Reshaping a minibinder against a Rhodobacter thioesterase domain

The binder covers an exposed strand, a neighbouring helix and adjoining loops on its target, a thioesterase domain-containing protein from an unclassified Rhodobacter. All structures and binding outcomes here are computed, not measured.

Target sequence: MAGIVYYANYLKFIERARSAFVRNLGIDQNDLRKRHGTIFAVRKVVADYLKPAIFEDQLTVVTSPQSVTSARLILNQDVMRRDMLLFRAEVTLVYLSPSGRPLRLPSAVLAAATVGAVKLAGTI

Starting binder, 68 residues: MEELDWEAIIVFYDKDGRPLEVHIFRFSSEMLPYIIAILLEEVKGQDASLIFRNKKSGEVIEIKVKKK

Backbone model:
């Protein structure tokens, strides 16, 4: 029986990986929301669906900083099955006030420029 | 690997009708029905426009979603 092709969970999978990446920088997003009403928001995603996954594949999201400025954190997120690239995304994050105004990124995020790739494994 | 003949551009709008987020996805023709279904679920309940374009055929699919 051929494996079932599964495309849908890449976006959700990389979302979880982004949350882990930001936490690894020492940022507690729930605390920021409660104390300041601020959030990290996705501004843009550019992604290629290169190959399908098979149901129950063991996959890894590799998240790495592509560019960090005072206003934007741009991440590269690759979904891998072992050494095979299935999905590649460039994700732009911004930091927003309660009113939706763009804010300067927290200083902990500026350190992301020197952080290596972070891996998150999972099954889809 | 199939050619990524299709591009989907999704724009999410704020309450004032201004673009808030832009997503651009590229994929093969084989993936089209799956990607359409996935993206419609992702935009559900939001003000969004989706344009799917095939670079080879010139085929265009346009979908607008309104917040209830």
């Amino acid at each position: 029986m051929a494996g079932i092709v599964y495309y849908a969970n890449y976006l959700k999978f990389i979302e979880r990986a982004r949350s882990a990446f930001v936490r690894n920088l020492g940022i507690d997003q729930n605390d920021l929301r409660k104390r300041h009403g601020t959030i990290f928001a996705v501004r843009k995603v550019v992604a290629d669906y290169l190959k399908p996954a098979i149901f129950e594949d063991q996959l890894t999201v590799v998240t790495s900083p592509q560019s960090v400025t005072s206003a934007r954190l741009i991440l590269n997120q690759d979904v891998m099955r072992r050494d095979m690239l299935l999905f590649r995304a460039e994700v732009t994050l911004v930091y927003l006030s309660p009113s939706g105004r763009p804010l300067r990124l927290p200083s902990a995020v500026l350190a992301a420029a020197t952080v290596g790739a972070v891996k998150l494994a999972g099954t889809i | 690997m199939e050619e990524l003949d299709w591009e989907a551009i999704i724009v999410f709008y704020d309450k004032d009708g201004r673009p808030l987020e832009v997503h651009i996805f590229r994929f093969s023709s084989e993936m089209l029905p799956y990607i359409i279904a996935i993206l419609l679920e992702e935009v559900k309940g939001q003000d969004a426009s989706l344009i799917f374009r095939n670079k080879k055929s010139g085929e265009v699919i346009e979908i607008k979603v309104k917040k209830k």

Each variant is built on and compared with the parent sequence, the best design so far. Target residues are always marked as such; all others are the binder's.

How do F27Y and I35M, at two residues resting on target Y49, alter recognition? Predicted recognition worsens. M35 keeps that contact but Y27 only grazes it, so the added hydroxyl may fit poorly.

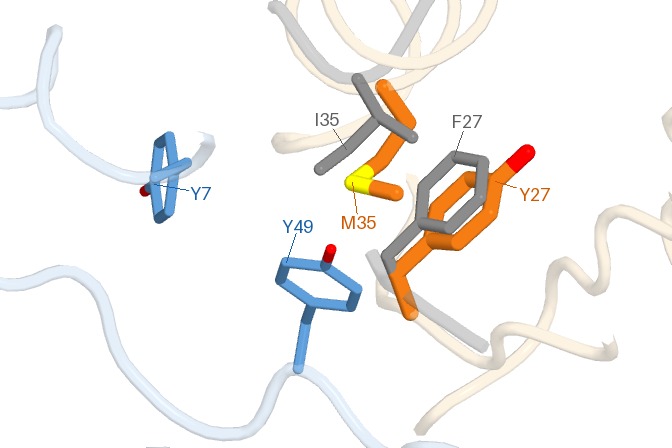
F27Y and I35M near target Y7 and Y49, with old side chains gray, new ones orange and target residues blue. Here and below, any dashes link polar atoms that lie close in one sampled model; the text follows the consensus of the predictions, so the two can differ.

R26 pairs its backbone with target A47 and Y49 and forms a salt bridge with target D48. M31 touches target Y7, Y49 and K51, and I38 touches target Y7. Will the R26I, M31F, I38L variant bind worse? Yes, far worse in the prediction. No reliable binding arrangement emerges, perhaps because isoleucine cannot form the salt bridge.

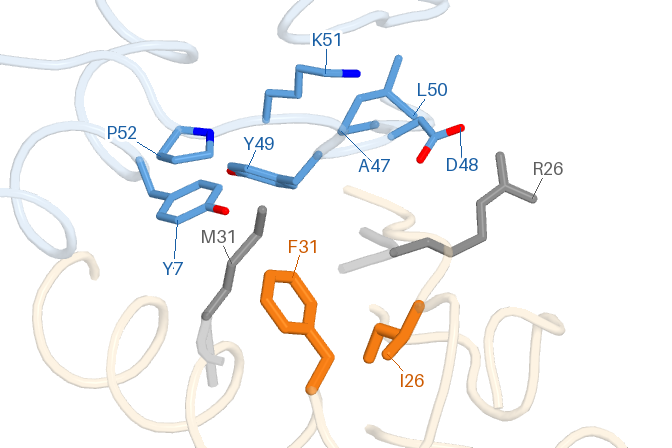
R26I and M31F near target Y7, D48 and Y49.

M1 touches target L50, E21 meets target V42 and R43, and M31 spans target Y7, Y49 and K51. Before I order M1W, E21W and M31L, do they hurt binding? Yes, predicted binding suffers. W1 reaches target K51 and W21 meets target R43, V94 and L96, but L31 keeps only target Y7. Branched leucine may lack methionine's reach.

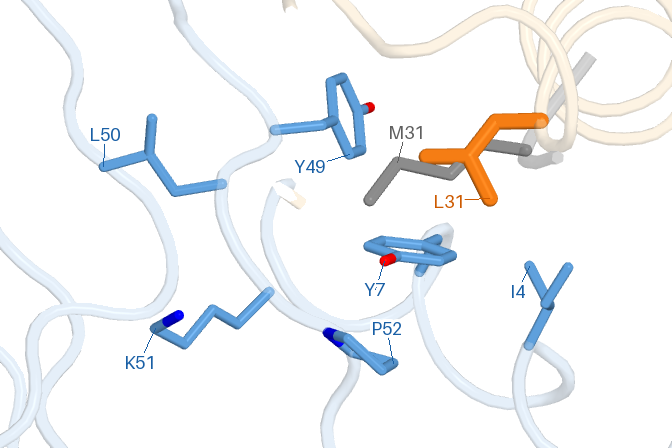
M31L near target Y7, Y49 and K51.

I24 pairs with the backbone of target V45 and A47 and leans on target V46, while E30 grazes target Y7. Can I order I24V and E30F, again with M31L, without losing binding? No, binding is expected to drop. V24 keeps its contacts and F30 finds no lasting partner. L31 again holds only target Y7, a plausible cause.

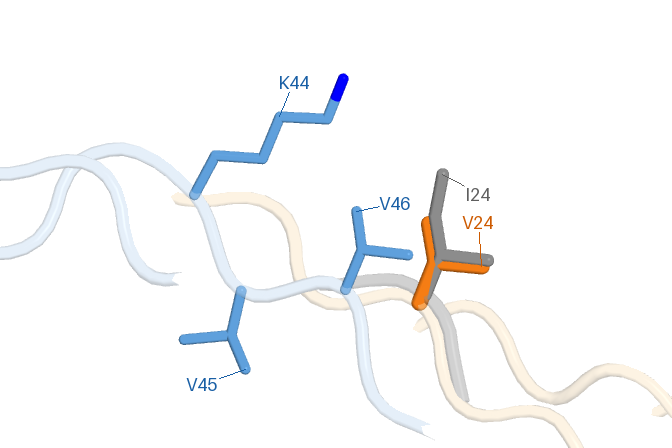
I24V near target V45 and V46.

Tighter or looser after E21D and R26L, which replace the contact with target V42 and R43 and the bridge to target D48? Much looser, by prediction. The binder has no dependable placement, consistent with a need for the arginine, although D21 may contribute.

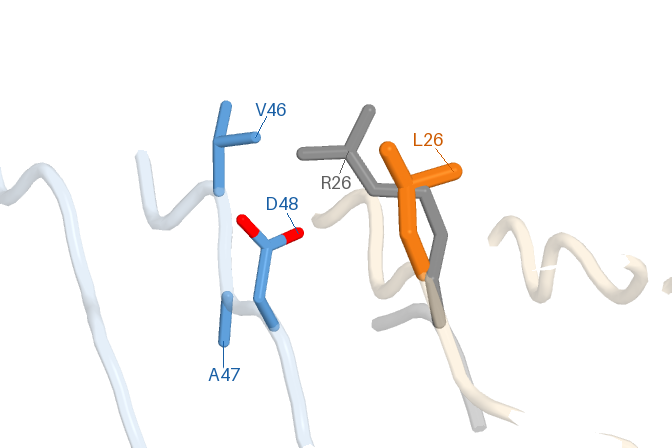
R26L near target A47 and D48.

L4 and R26 both touch target D48, and Y34 lies against target Y7. Is binding worse or better with L4H, R26E and Y34V? It is predicted to be far worse. The complex is too uncertain to read contacts from, but glutamate would plausibly repel target D48.

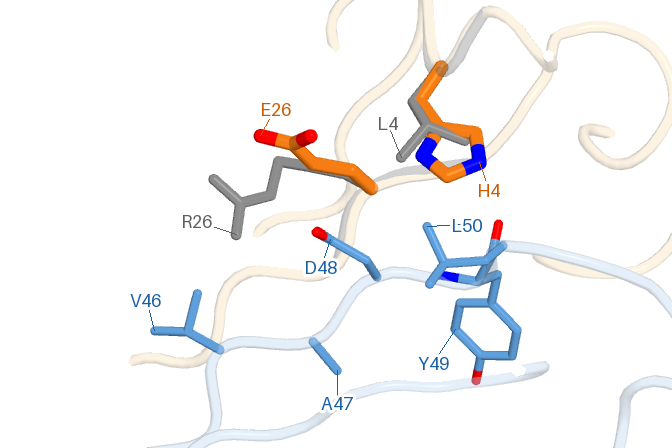
R26E and L4H near target D48, with the variant overlaid on the parent's pose.

I24, F27 and I38 rest on target V46, Y49 and Y7, respectively. How do I24L, F27Y and I38E alter recognition? Modelled recognition worsens sharply, leaving no trustworthy arrangement. Placing a charge in the hydrophobic contact at position 38 is one possible cause.

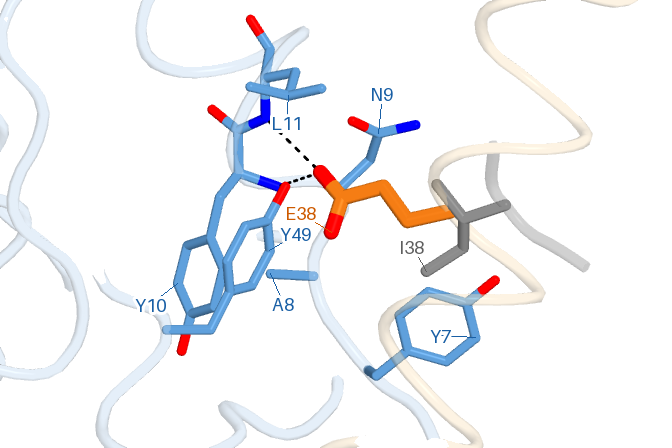
I38E near target Y7, A8 and L11.

L20 makes a backbone hydrogen bond to target R43, Y34 touches target Y7, and A37 has no regular partner. Will the L20I, Y34D, A37K variant bind worse? No, it is predicted to bind better, and it becomes the parent sequence. I20 only grazes target V42 and R43, D34 grazes target Y7, and K37 stays free, so the contacts do not explain the gain. D34 and K37, about a turn apart, might stabilise the binder's helix through their opposite charges.

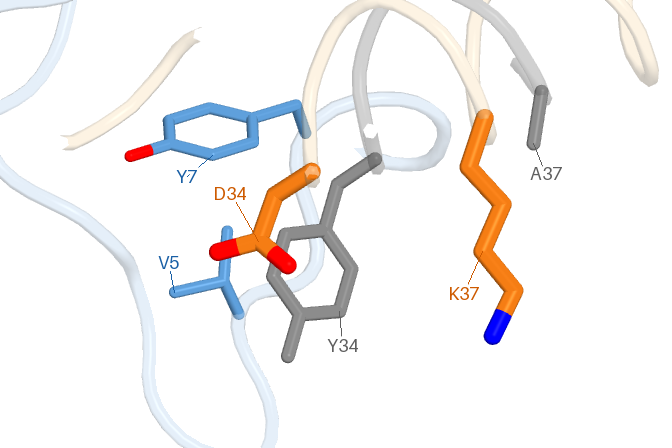
Y34D and A37K near target V5 and Y7.

K37 is off the interface, I38 now touches target Y7 and A8, and E42 brushes target A8 and K12. Before I order K37P, I38L and E42L, do they hurt? No, the computed effect is essentially neutral, and the parent stays. L38 adds target Y49 and L42 brushes target L11. Extra packing may offset proline's usual cost to a helix.

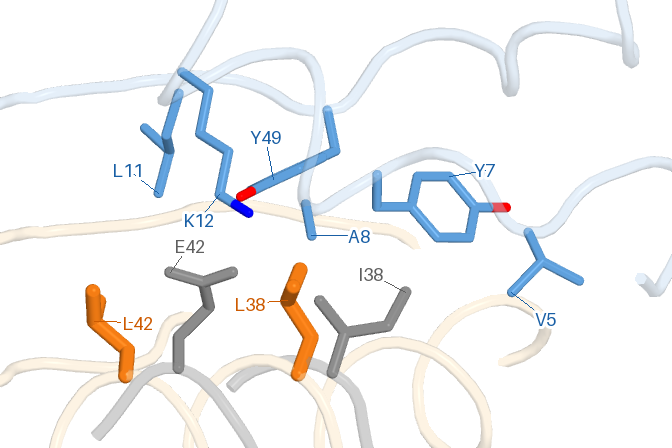
I38L and E42L near target Y7, A8, L11 and Y49.

E21 touches target V42, I24 touches target V46, and D34 grazes target Y7. Can I safely order E21D, I24V and D34K? No, predicted binding drops steeply. D21 forms a salt bridge with target R43 and K34 rests on target Y7, but V24 loses target V46, and V22 loses its backbone bonds to target R43 and V45. The frayed strand pairing probably outweighs the new contacts.

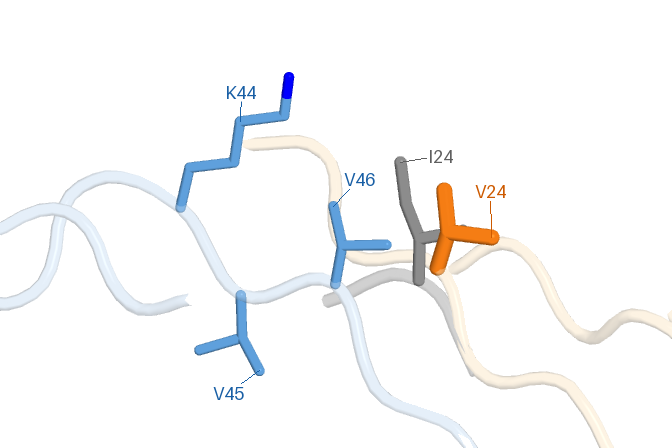
I24V near target K44, V45 and V46.

V22 pairs with target R43 and V45, while E21 touches target V42 and R26 bridges to target D48. Tighter or looser after E21D, V22K and R26K? Far looser, as modelled. D21 again bridges to target R43, and position 22 again loses its pairing. K26 keeps its backbone bonds but loses target D48, suggesting that positive charge alone is insufficient.

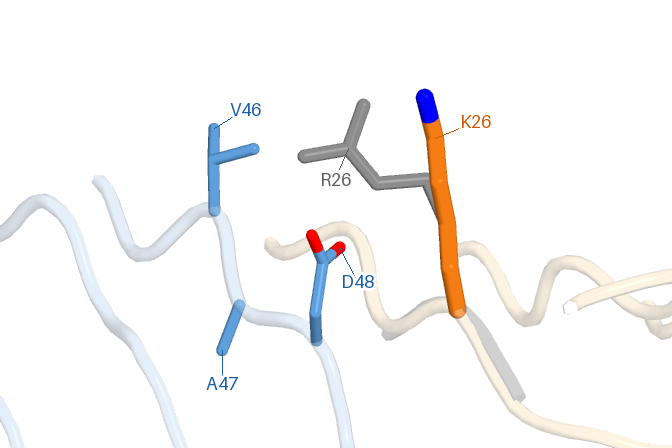
R26K near target A47 and D48.

R26 holds target D48, M31 touches target Y7 and Y49, and L39 skims target Y49. Is binding worse or better with R26E, M31L and L39F? Much worse, in the prediction. No convincing complex forms, and repulsion from target D48 is again a likely contributor.

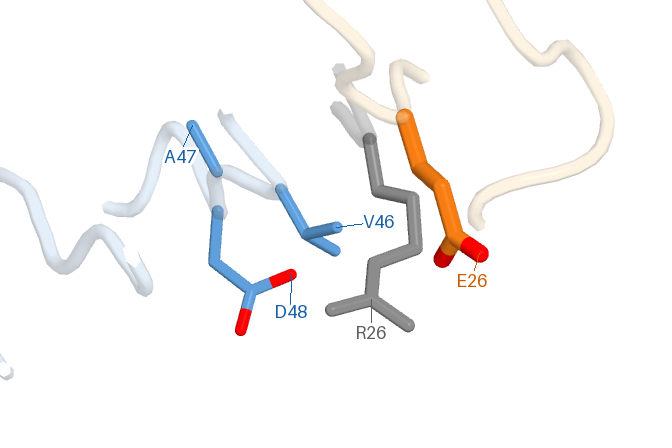
R26E near target A47 and D48.

How do I24L and R26L, at the side chains meeting target V46 and D48, alter recognition? Predicted recognition worsens greatly, with no settled placement. Besides removing the salt bridge, this variant gives up a strand-favouring isoleucine, which may weaken pairing.

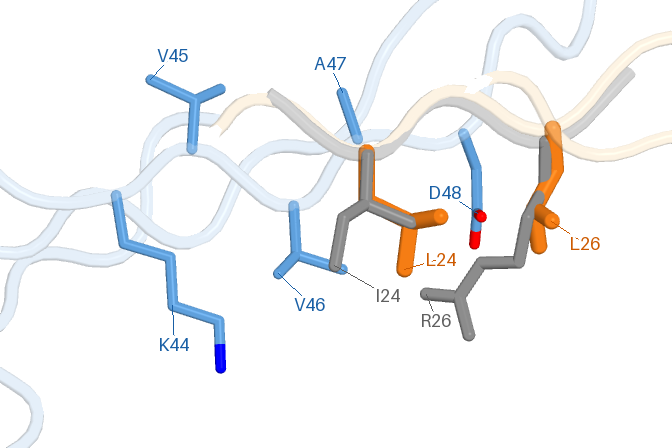
I24L and R26L near target V46 and D48.

E30 and the binder's L50 make no lasting target contact, while I38 touches target Y7 and A8. Will the E30S, I38L, L50V variant bind worse? No, about equally by prediction, so the parent stays. S30 and V50 remain off the interface, and L38 keeps target Y7, which seems sufficient.

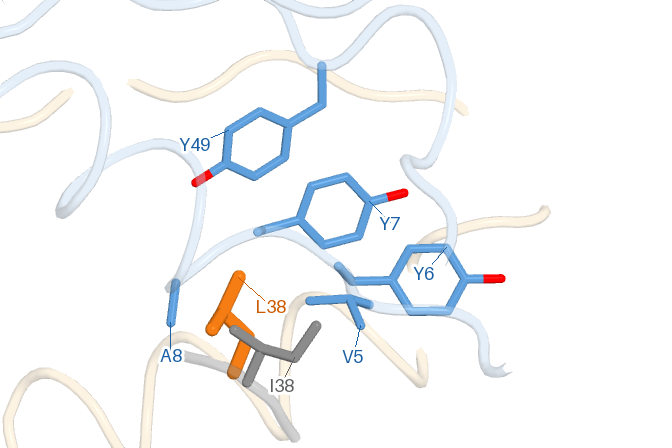
I38L near target Y7 and A8.

D34 lightly touches target Y7, as E42 does target A8 and K12. Before I order D34L and E42Y, do they hurt? Yes, computed binding suffers. L34 settles against target Y7 and Y42 against target L11, so these contacts do not account for the loss. Removing the possible attraction between D34 and K37 could matter.

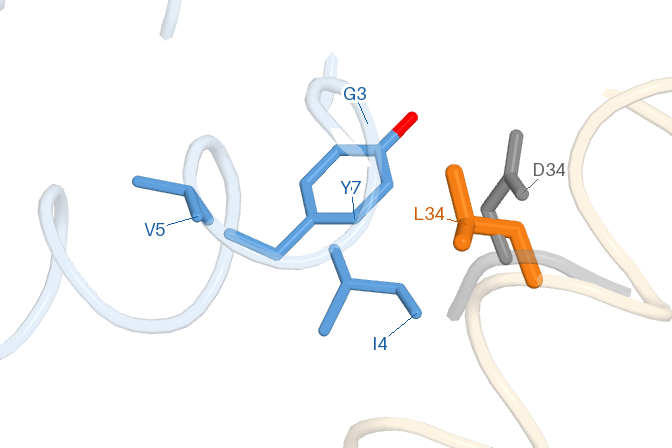
D34L near target I4 and Y7.

H23 lies on target V45, and F52 has no stable target contact. Can I order H23M and F52I without losing binding? Yes, binding is expected to improve, and this becomes the parent sequence. M23 stays on target V45 and I52 stays off the interface, while M31 gains target L50 and E42 gains target L11. Nonpolar methionine may suit valine better, though I52 could also help by adjusting the binder's fold.

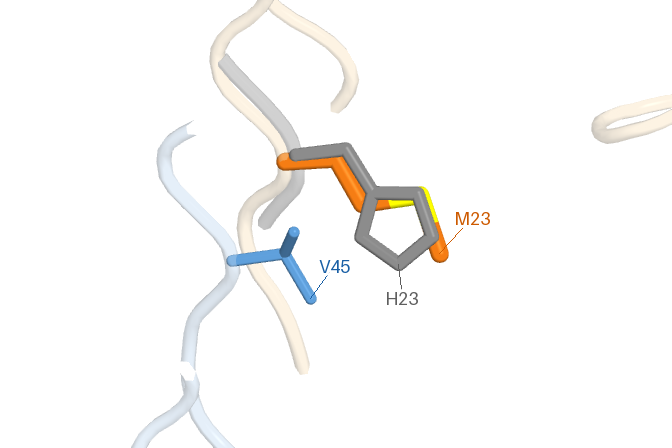
H23M near target V45.

E21 touches target V42, I38 touches target Y7 and A8, and I36 has no consistent partner. Tighter or looser after E21L, I36L and I38L? Neither, really, in the prediction, and the parent stays. L21 adds target R43, L38 adds target I4, and L36 remains unengaged. E42 loses target L11, so the changes may cancel.

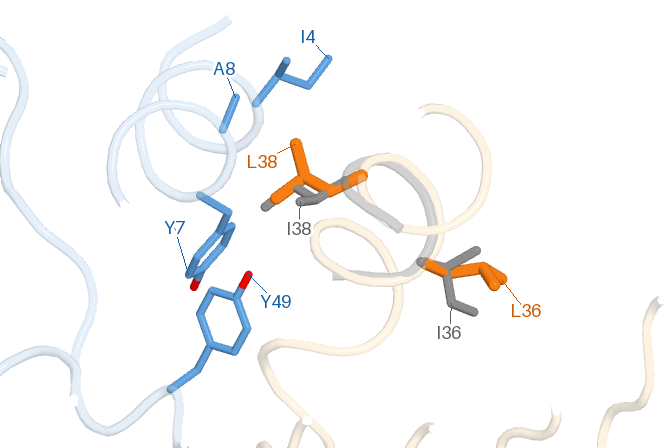
I36L and I38L near target I4, Y7 and A8.

F27 now just grazes target Y49, and I38 rests on target Y7 and A8. Is binding worse or better with F27Y and I38L? Predicted binding is worse. Both positions keep their contacts, leaving the loss unexplained. Since I38L appears in several neutral variants and F27Y only in poorer ones, the hydroxyl is the likelier cause.

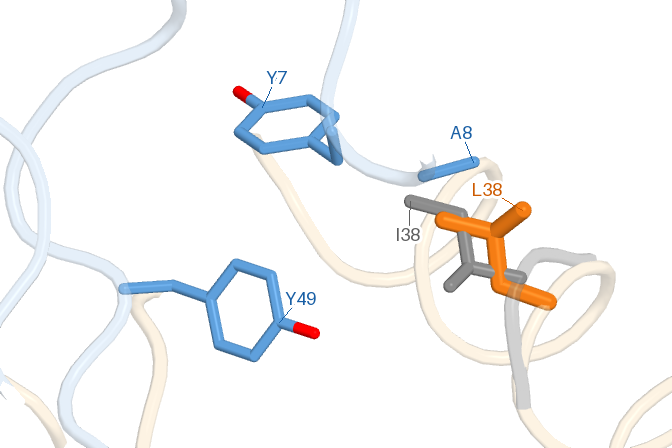
I38L near target Y7, A8 and Y49.

The best design carries L20I, H23M, Y34D, A37K and F52I, and is predicted to bind far better than the start, with a confidently modelled interface.

Final sequence: MEELDWEAIIVFYDKDGRPIEVMIFRFSSEMLPDIIKILLEEVKGQDASLIIRNKKSGEVIEIKVKKK

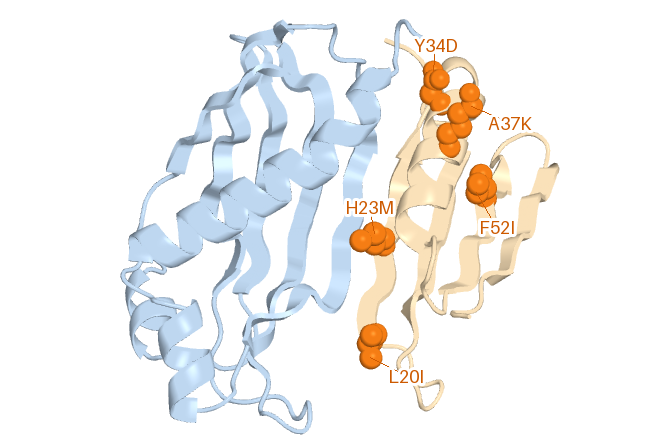
The final complex, with the target pale blue, the binder pale orange and the substituted side chains as orange spheres.

Against this target, the predictions favour a binder strand whose backbone at V22, I24 and R26 pairs with target R43, V45, A47 and Y49. Arginine at 26 supplies the salt bridge to target D48, and every variant replacing it fares far worse, though none changes it alone. Hydrophobic side chains cover the rest: M23 on target V45, I24 on target V46, F25 on target L11, A47 and Y49, and M31, I35 and I38 around target Y7 and Y49.

The predictions also favour keeping phenylalanine at 27, flexible methionine at 31 and aspartate at 34, and they tolerate leucine at 21 and 38. Judging from combined substitutions, they disfavour aspartate at 21, lysine at 22, valine or leucine at 24, and glutamate at 38. Added side-chain contact does not reliably improve predicted binding, least of all when strand pairing is lost.